Side-chain swaps in a minibinder against an alpha-E domain-containing protein

The target was an alpha-E domain-containing protein from an unclassified Phenylobacterium.

Target sequence: MHLFKGAADATMSHGEGWRFLLLGVYLERAQLIGSLLEVCFGDGRKRAISDHFALTNVLRMSCALEPYLRAYTAEMQPRYILQFLMLDEDFPRSMRFCTAQMESHLRAISRRAAMSAAAGPERIAGRLAARLQYADLDELEAQGPSAFLSTVLDECAAIHRAAYETFVAYPLEERLPA

Starting binder: RRLTLPEAIARAREEQGPRAFGIGIEFFFGALARFRIDEETMERSVRELSRELGLSEELVEELVEAVREERRR

Predicted structure:
Amino acid sequence: MHLFKGAADATMSHGEGWRFLLLGVYLERAQLIGSLLEVCFGDGRKRAISDHFALTNVLRMSCALEPYLRAYTAEMQPRYILQFLMLDEDFPRSMRFCTAQMESHLRAISRRAAMSAAAGPERIAGRLAARLQYADLDELEAQGPSAFLSTVLDECAAIHRAAYETFVAYPLEERLPA
Amino acid sequence: RRLTLPEAIARAREEQGPRAFGIGIEFFFGALARFRIDEETMERSVRELSRELGLSEELVEELVEAVREERRR
Repeated sequence: MHLFKGAADATMSHGEGWRFLLLGVYLERAQLIGSLLEVCFGDGRKRAISDHFALTNVLRMSCALEPYLRAYTAEMQPRYILQFLMLDEDFPRSMRFCTAQMESHLRAISRRAAMSAAAGPERIAGRLAARLQYADLDELEAQGPSAFLSTVLDECAAIHRAAYETFVAYPLEERLPA
Repeated sequence: RRLTLPEAIARAREEQGPRAFGIGIEFFFGALARFRIDEETMERSVRELSRELGLSEELVEELVEAVREERRR
């Protein structure tokens, strides 16, 4: 079995190290936001969903209260929170923004590494970003968002495992097939 | 009191509390330990990370040293 010195031979420029940091930042942020929304909108939380205090706390824990109030005035509505924290294209703490950033950084890392092993996490991230980009809020509200959020969180965990195994765990030459 | 790289990462994650930086720190320091990077660029990268995360100066110095030790392997 012969191993190549793929990513281990890559030289990290100043900007490339930050792509790994940002990949992890957006991944963890998507997981946090998704988990908070799952708690807030789960089947056993119908009264909490209509509770102004609970909705405000989700926004506070997401560090999104002030930006939300600026975009939606003072109305605390479940639909607006889903739009803002899950599907907003431009809000840096929305799940859609985070998953698009994860895909972007993985794509850049994959091009630098020139390795098929790096394509795995990029492919999962591409599917996830598309899932958020094309989600239909009316359908999510009608069915309840819990199953959708669970799927998104599972895909985030898969990206985490794949990226950790590709870039972080023991030297890539020991993990790559010949 | 020098921390290993894994210990320094764990402490940095604890200092961030509810912030979503644990995985980012893990990926960043993993990459710094594995990729070719000159010492000056490595130190600057750790300092920039510290500014973004608000880490204590004591922890910053421990992180730089932990990365140096890991790179010598």

Every structure and binding outcome here was predicted by computation, and none was measured.

Step 1. The binder swaps F28→W + E48→V were predicted to bind the target far worse than the starting design, which remained the current lead. F28 had rested against target G17 and L21, while E48 only grazed target W18. The variant had no reliable docked structure. Tryptophan may have been too bulky, but neither swap was tested alone.

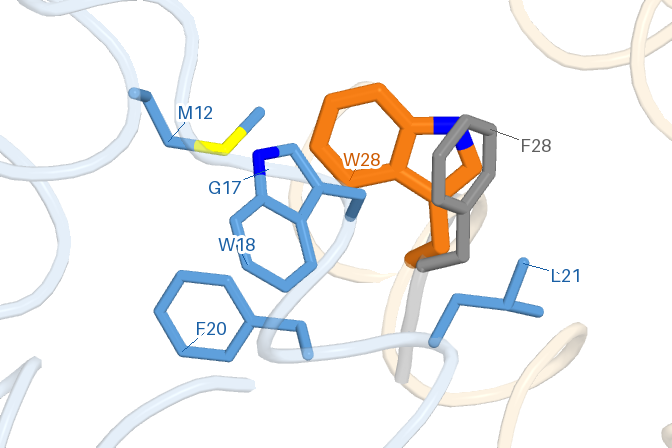
F28→W near target G17 and L21, with the old side chain gray, the new one orange and target residues blue. The close-ups each come from a single predicted structure, whose polar contacts are dashed; only those that persist from model to model count as bonds in the text.

Step 2. With F21→R + F35→Q, the modelled interaction gained strength, and this variant became the current lead. R21 lay against target V25 as the phenylalanine had. F35 had touched target M12 and F20, whereas Q35 only brushed M12. The binder shifted, bringing its R34 onto target F167 and its E70 onto target Y170, while its F28 left target L21. The gain could not be assigned to either swap.

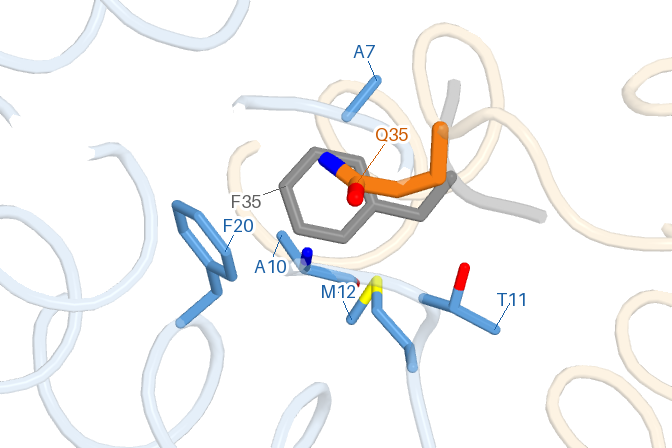
F35→Q near target M12 and F20.

Step 3. In the A20→S + E48→Y variant, predicted recognition of the target was far poorer than in the current lead. A20 had sat against target E28, which serine hardly reached. Y48 met target W18, where the glutamate had made no lasting contact. These small changes did not explain so large a loss.

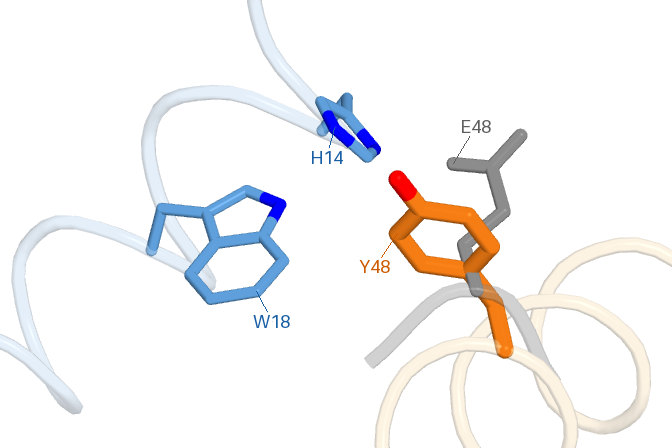
E48→Y near target H14 and W18.

Step 4. E48→Y alone was predicted to bind worse than the current lead. The tyrosine lay against target H14 and W18, so added contact did not mean a better design. The drop was smaller than in step 3, suggesting that A20→S had added a cost in that pairing.

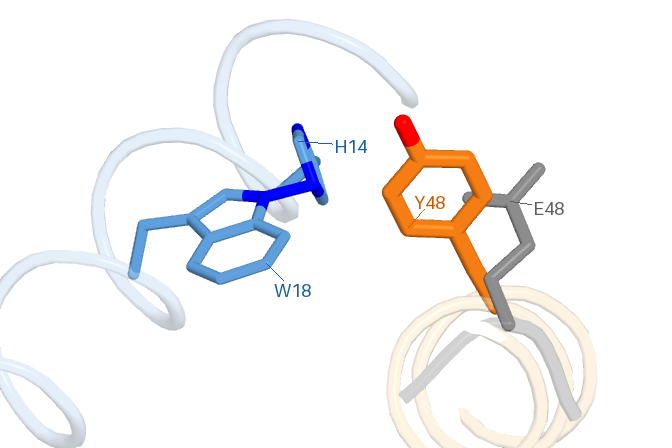
E48→Y beside target H14 and W18.

Step 5. The computed interaction of Q16→L + E48→Y lost a great deal of strength against the current lead. Neither glutamine nor leucine at binder position 16 held a target contact. Y48 reached only target H14, and binder A20 came off target E28. Since E48→Y alone cost less, the leucine probably did indirect harm, perhaps through the binder's first helix.

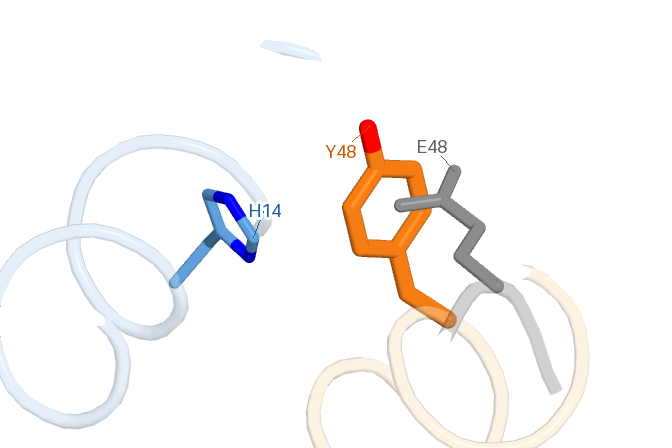
E48→Y beside target H14.

Step 6. For F27→H + I37→A, modelled recognition was far poorer, and no trustworthy complex emerged. F27 had nestled among target F20, L23, G24, L27, H160, A163 and Y164, while I37 only skimmed target M12. A smaller, polar ring in that largely hydrophobic pocket was the likelier cause, though it was not isolated.

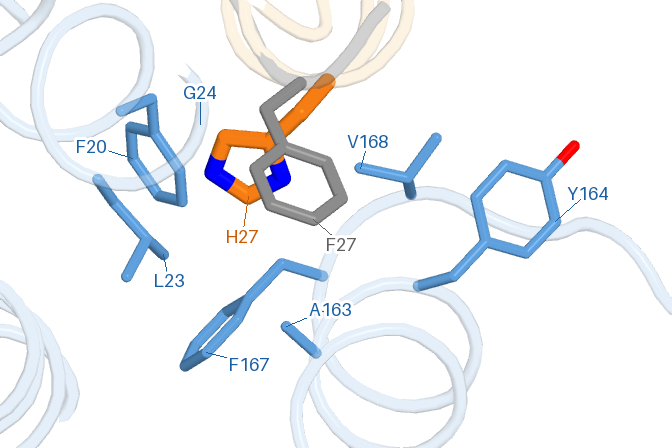
F27→H laid onto the earlier design's pose, among target F20, L23, G24, A163 and Y164.

Step 7. G24→W + I37→H was predicted to bind far worse, with no dependable placement on the target. Binder G24 had lain close to target F20, L21, G24 and V25, touching them only lightly. Glycine lets helices approach closely, and tryptophan probably had no room, although replacing I37 near target M12 could also have mattered.

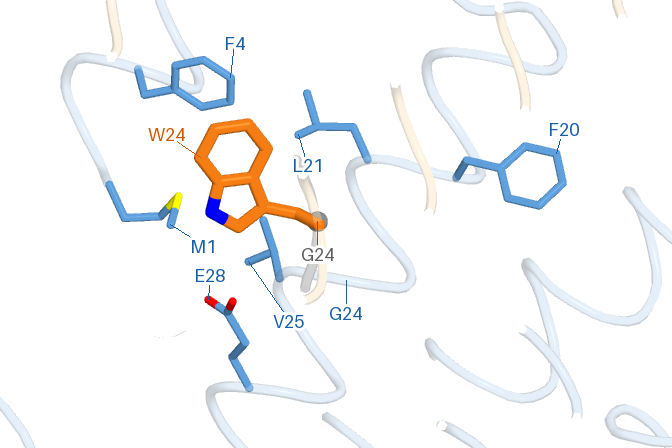
G24→W near target F20, L21, G24 and V25.

Step 8. With F28→I + E70→K, the predicted interaction weakened sharply, and the docking became uncertain. F28 had covered target G17, and E70 had leaned on and hydrogen-bonded to target Y170. Together with step 1, this suggested that phenylalanine fitted over the glycine better than a larger or branched side chain, but both tests included a second swap.

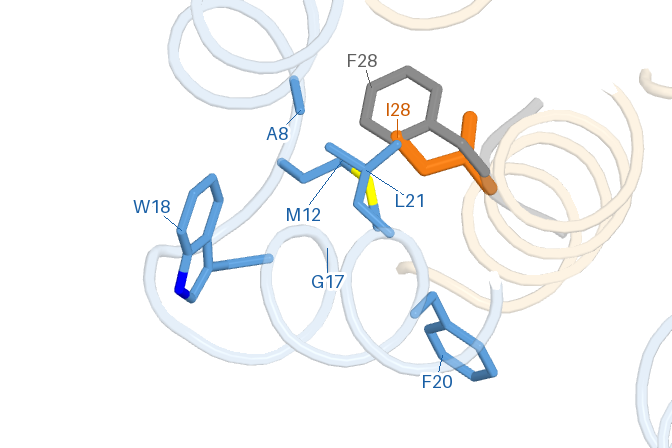
F28→I near target G17, W18 and L21.

Step 9. In the Q35→V variant, computed recognition was poorer than in the current lead. Valine pressed on target M12, which glutamine had only brushed. Binder I37 also reached M12 and binder R34 bonded to the backbone of target V168, while binder E70 slipped off target Y170. Despite the extra contacts, a hydrophobic, β-branched residue may have suited this loop poorly.

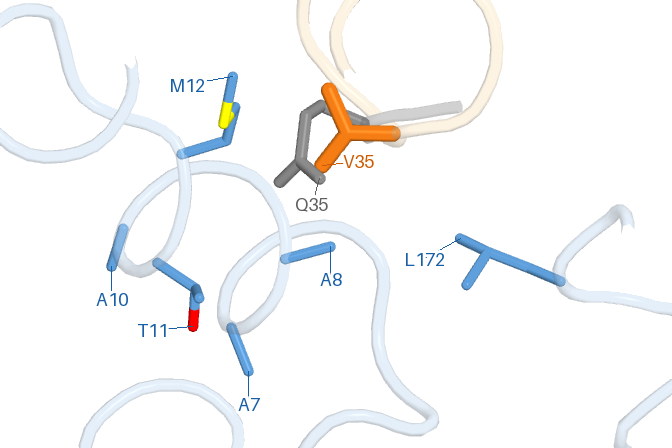
Q35→V near target A10, T11 and M12.

Step 10. I23→V + R34→E was predicted to bind far worse and gave no credible complex. I23 had fitted against target G24, L27, E28 and H160, with a backbone hydrogen bond to E28. R34 had lain along target F167, V168 and Y170 and bonded to the backbone of A169. Valine offers less hydrophobic surface, and glutamate cannot donate hydrogen bonds as arginine does, so either swap could have been responsible.

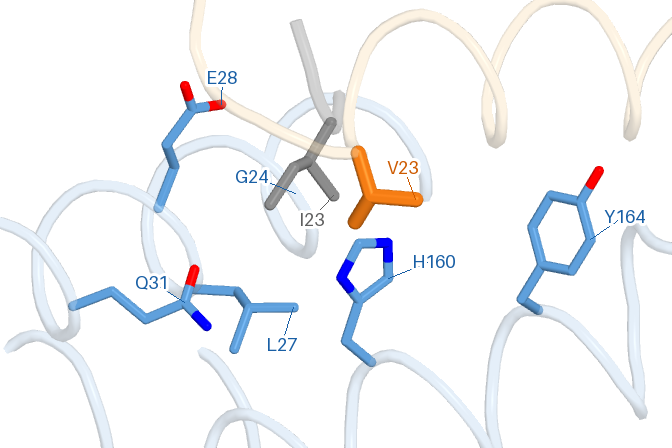
I23→V laid onto the earlier design's pose, near target G24, L27, E28 and H160.

Step 11. The modelled interaction of G22→D lost much strength against the current lead. The backbone hydrogen bond to target E28 survived, but the aspartate placed a negative charge beside that glutamate. Repulsion probably contributed, and the loop may also have needed glycine's flexibility.

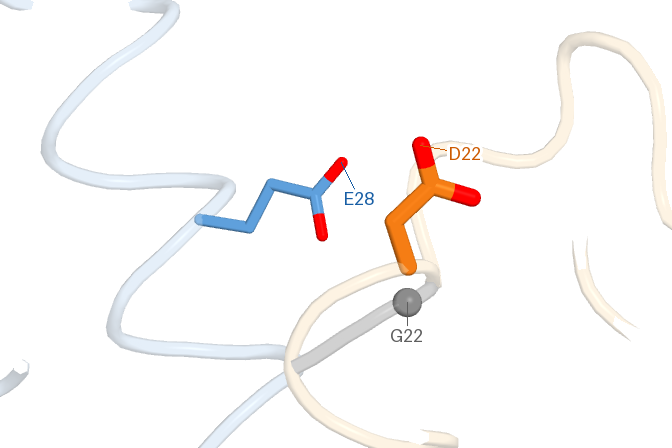
G22→D beside target E28.

Step 12. In the R73→F variant, predicted recognition about equalled that of the current lead, which was retained. Neither side chain at the binder's last position held on to the target. Binder E70 stopped resting on target Y170, with no evident penalty.

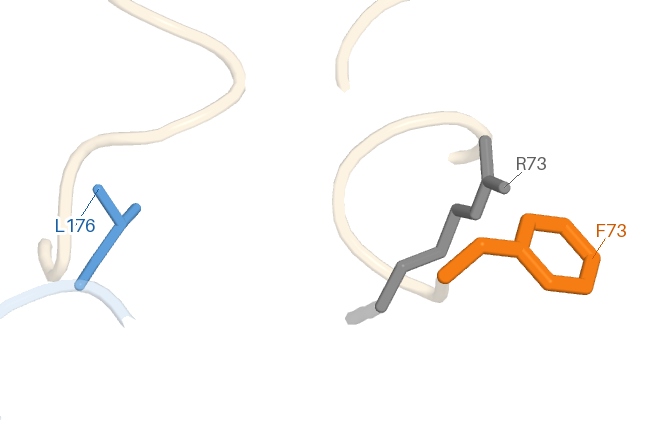
R73→F with target L176.

Step 13. G22→S + R73→F was predicted to bind worse. S22 kept the backbone bond to target E28, and F73 again made no stable contact. Because R73→F alone had been neutral, serine was the probable cause. Even an uncharged side chain seemed unwelcome here, though less so than aspartate.

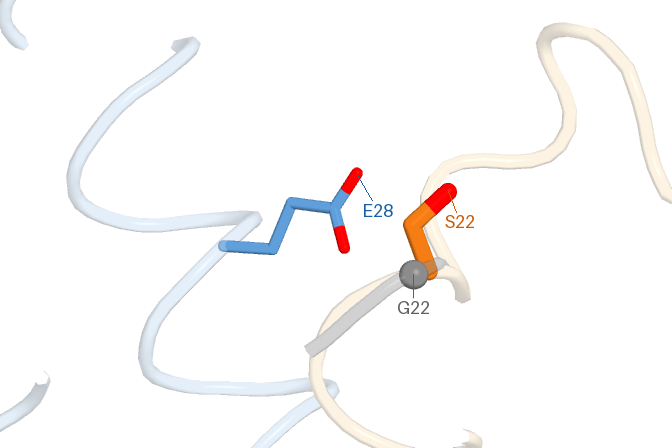
G22→S beside target E28.

Step 14. With L5→A + R21→I, the computed interaction lost strength. Alanine gave up L5's faint touch on target Y170, and I21 lay against target V25 as arginine had. Binder F28 regained target L21, while binder A20 left target E28. Removing a positive charge near that glutamate may have hurt, but the swaps were not separated.

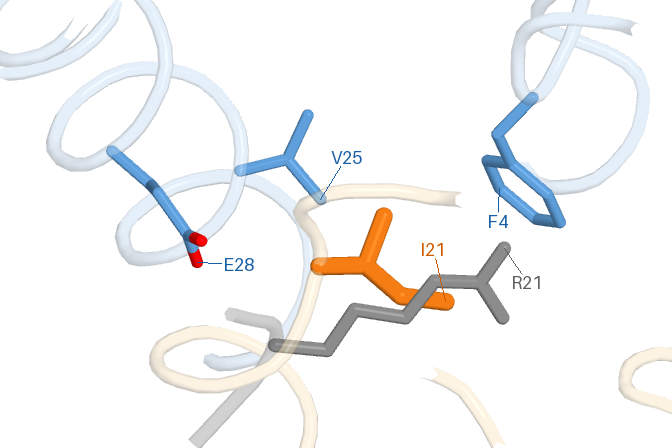
R21→I near target V25 and E28.

Step 15. For E70→D + R73→L, modelled recognition was about equal to that of the current lead, so neither swap was kept. The shorter D70 lost both the hydrogen bond and the packing with target Y170, and L73 stayed clear of the target. Binder R34 gained a bond to the backbone of target V168. The Y170 contact appeared dispensable.

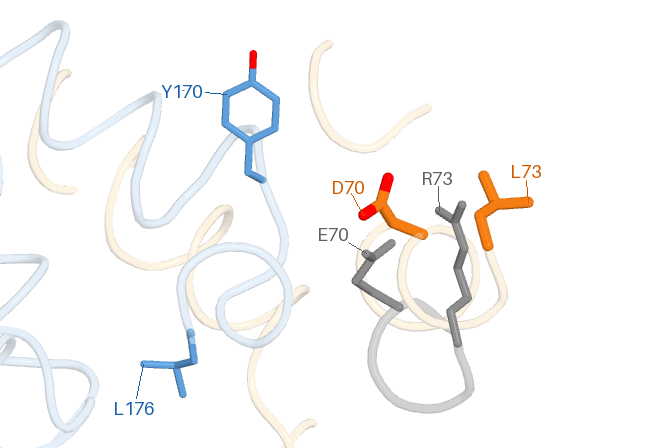
E70→D + R73→L with target Y170 and L176.

Step 16. A20→S + L49→A was predicted to bind better and became the current lead. S20 scarcely touched target E28, and alanine gave up L49's contacts with target W18 and L21. Binder R21, however, now lay against target E28, bonded to it through its own backbone and hydrogen-bonded to target Q31. Trimming the leucine may have let the binder settle differently. A20→S had appeared costly in step 3, so its effect may have depended on its partner.

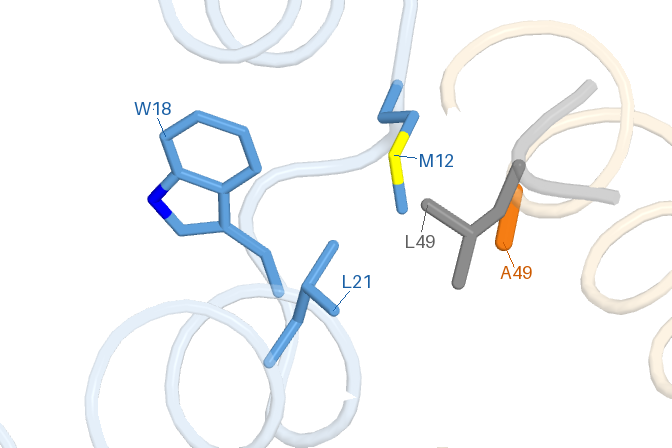
L49→A near target W18 and L21.

Step 17. The predicted interaction of Q35→N gained strength over the current lead, and the swap was kept. Q35 had by then only grazed target E16 and G17, whereas the shorter N35 sat against target M12. The binder shifted, its L32 and I37 closed on M12, and its R36 formed a backbone-to-backbone hydrogen bond with that residue. Binder E52 left target A7. Asparagine readily adopts turn conformations, which may have aligned the two loops.

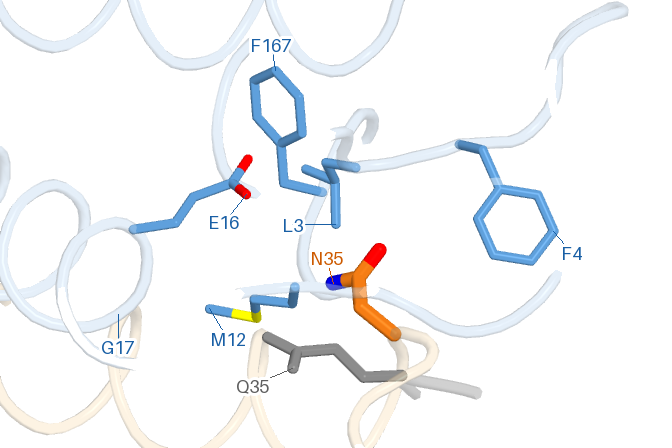
Q35→N near target M12, E16 and G17.

The best design overall came from step 17 and carried A20→S + F21→R + F35→N + L49→A. It had a confidently modelled interface and was predicted to bind far better than the start.

Final binder: RRLTLPEAIARAREEQGPRSRGIGIEFFFGALARNRIDEETMERSVREASRELGLSEELVEELVEAVREERRR

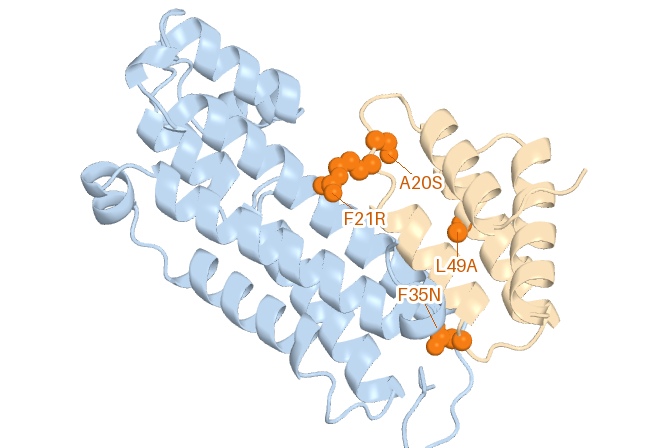
The final complex, with the target pale blue, the binder pale orange and side chains that differ from the start as orange spheres.

For this target, the predictions favored a hydrophobic core with polar edges. Binder I23 and F27 filled the surface around target G24, L27 and H160, binder F28 covered target G17 and L21, and binder G24 left room for a close approach. At one edge, binder R21, G22 and I23 offered backbone hydrogen bonds to target E28, with the arginine also reaching target Q31. At the other, binder R34 bonded to the target backbone at E165, T166 and A169, while binder N35 and its neighbors gathered around target M12. Most of these side-chain preferences rested on paired swaps or contacts alone.

Single swaps gave the firmest guidance: the predictions favored asparagine over glutamine and glutamine over valine at binder position 35, and glutamate over tyrosine at 48. They argued against giving binder position 22 a side chain, especially an acidic one beside target E28. Binder position 49 did not need to be large, and 70 and 73 tolerated some change. Extra contact alone was a poor guide to predicted binding.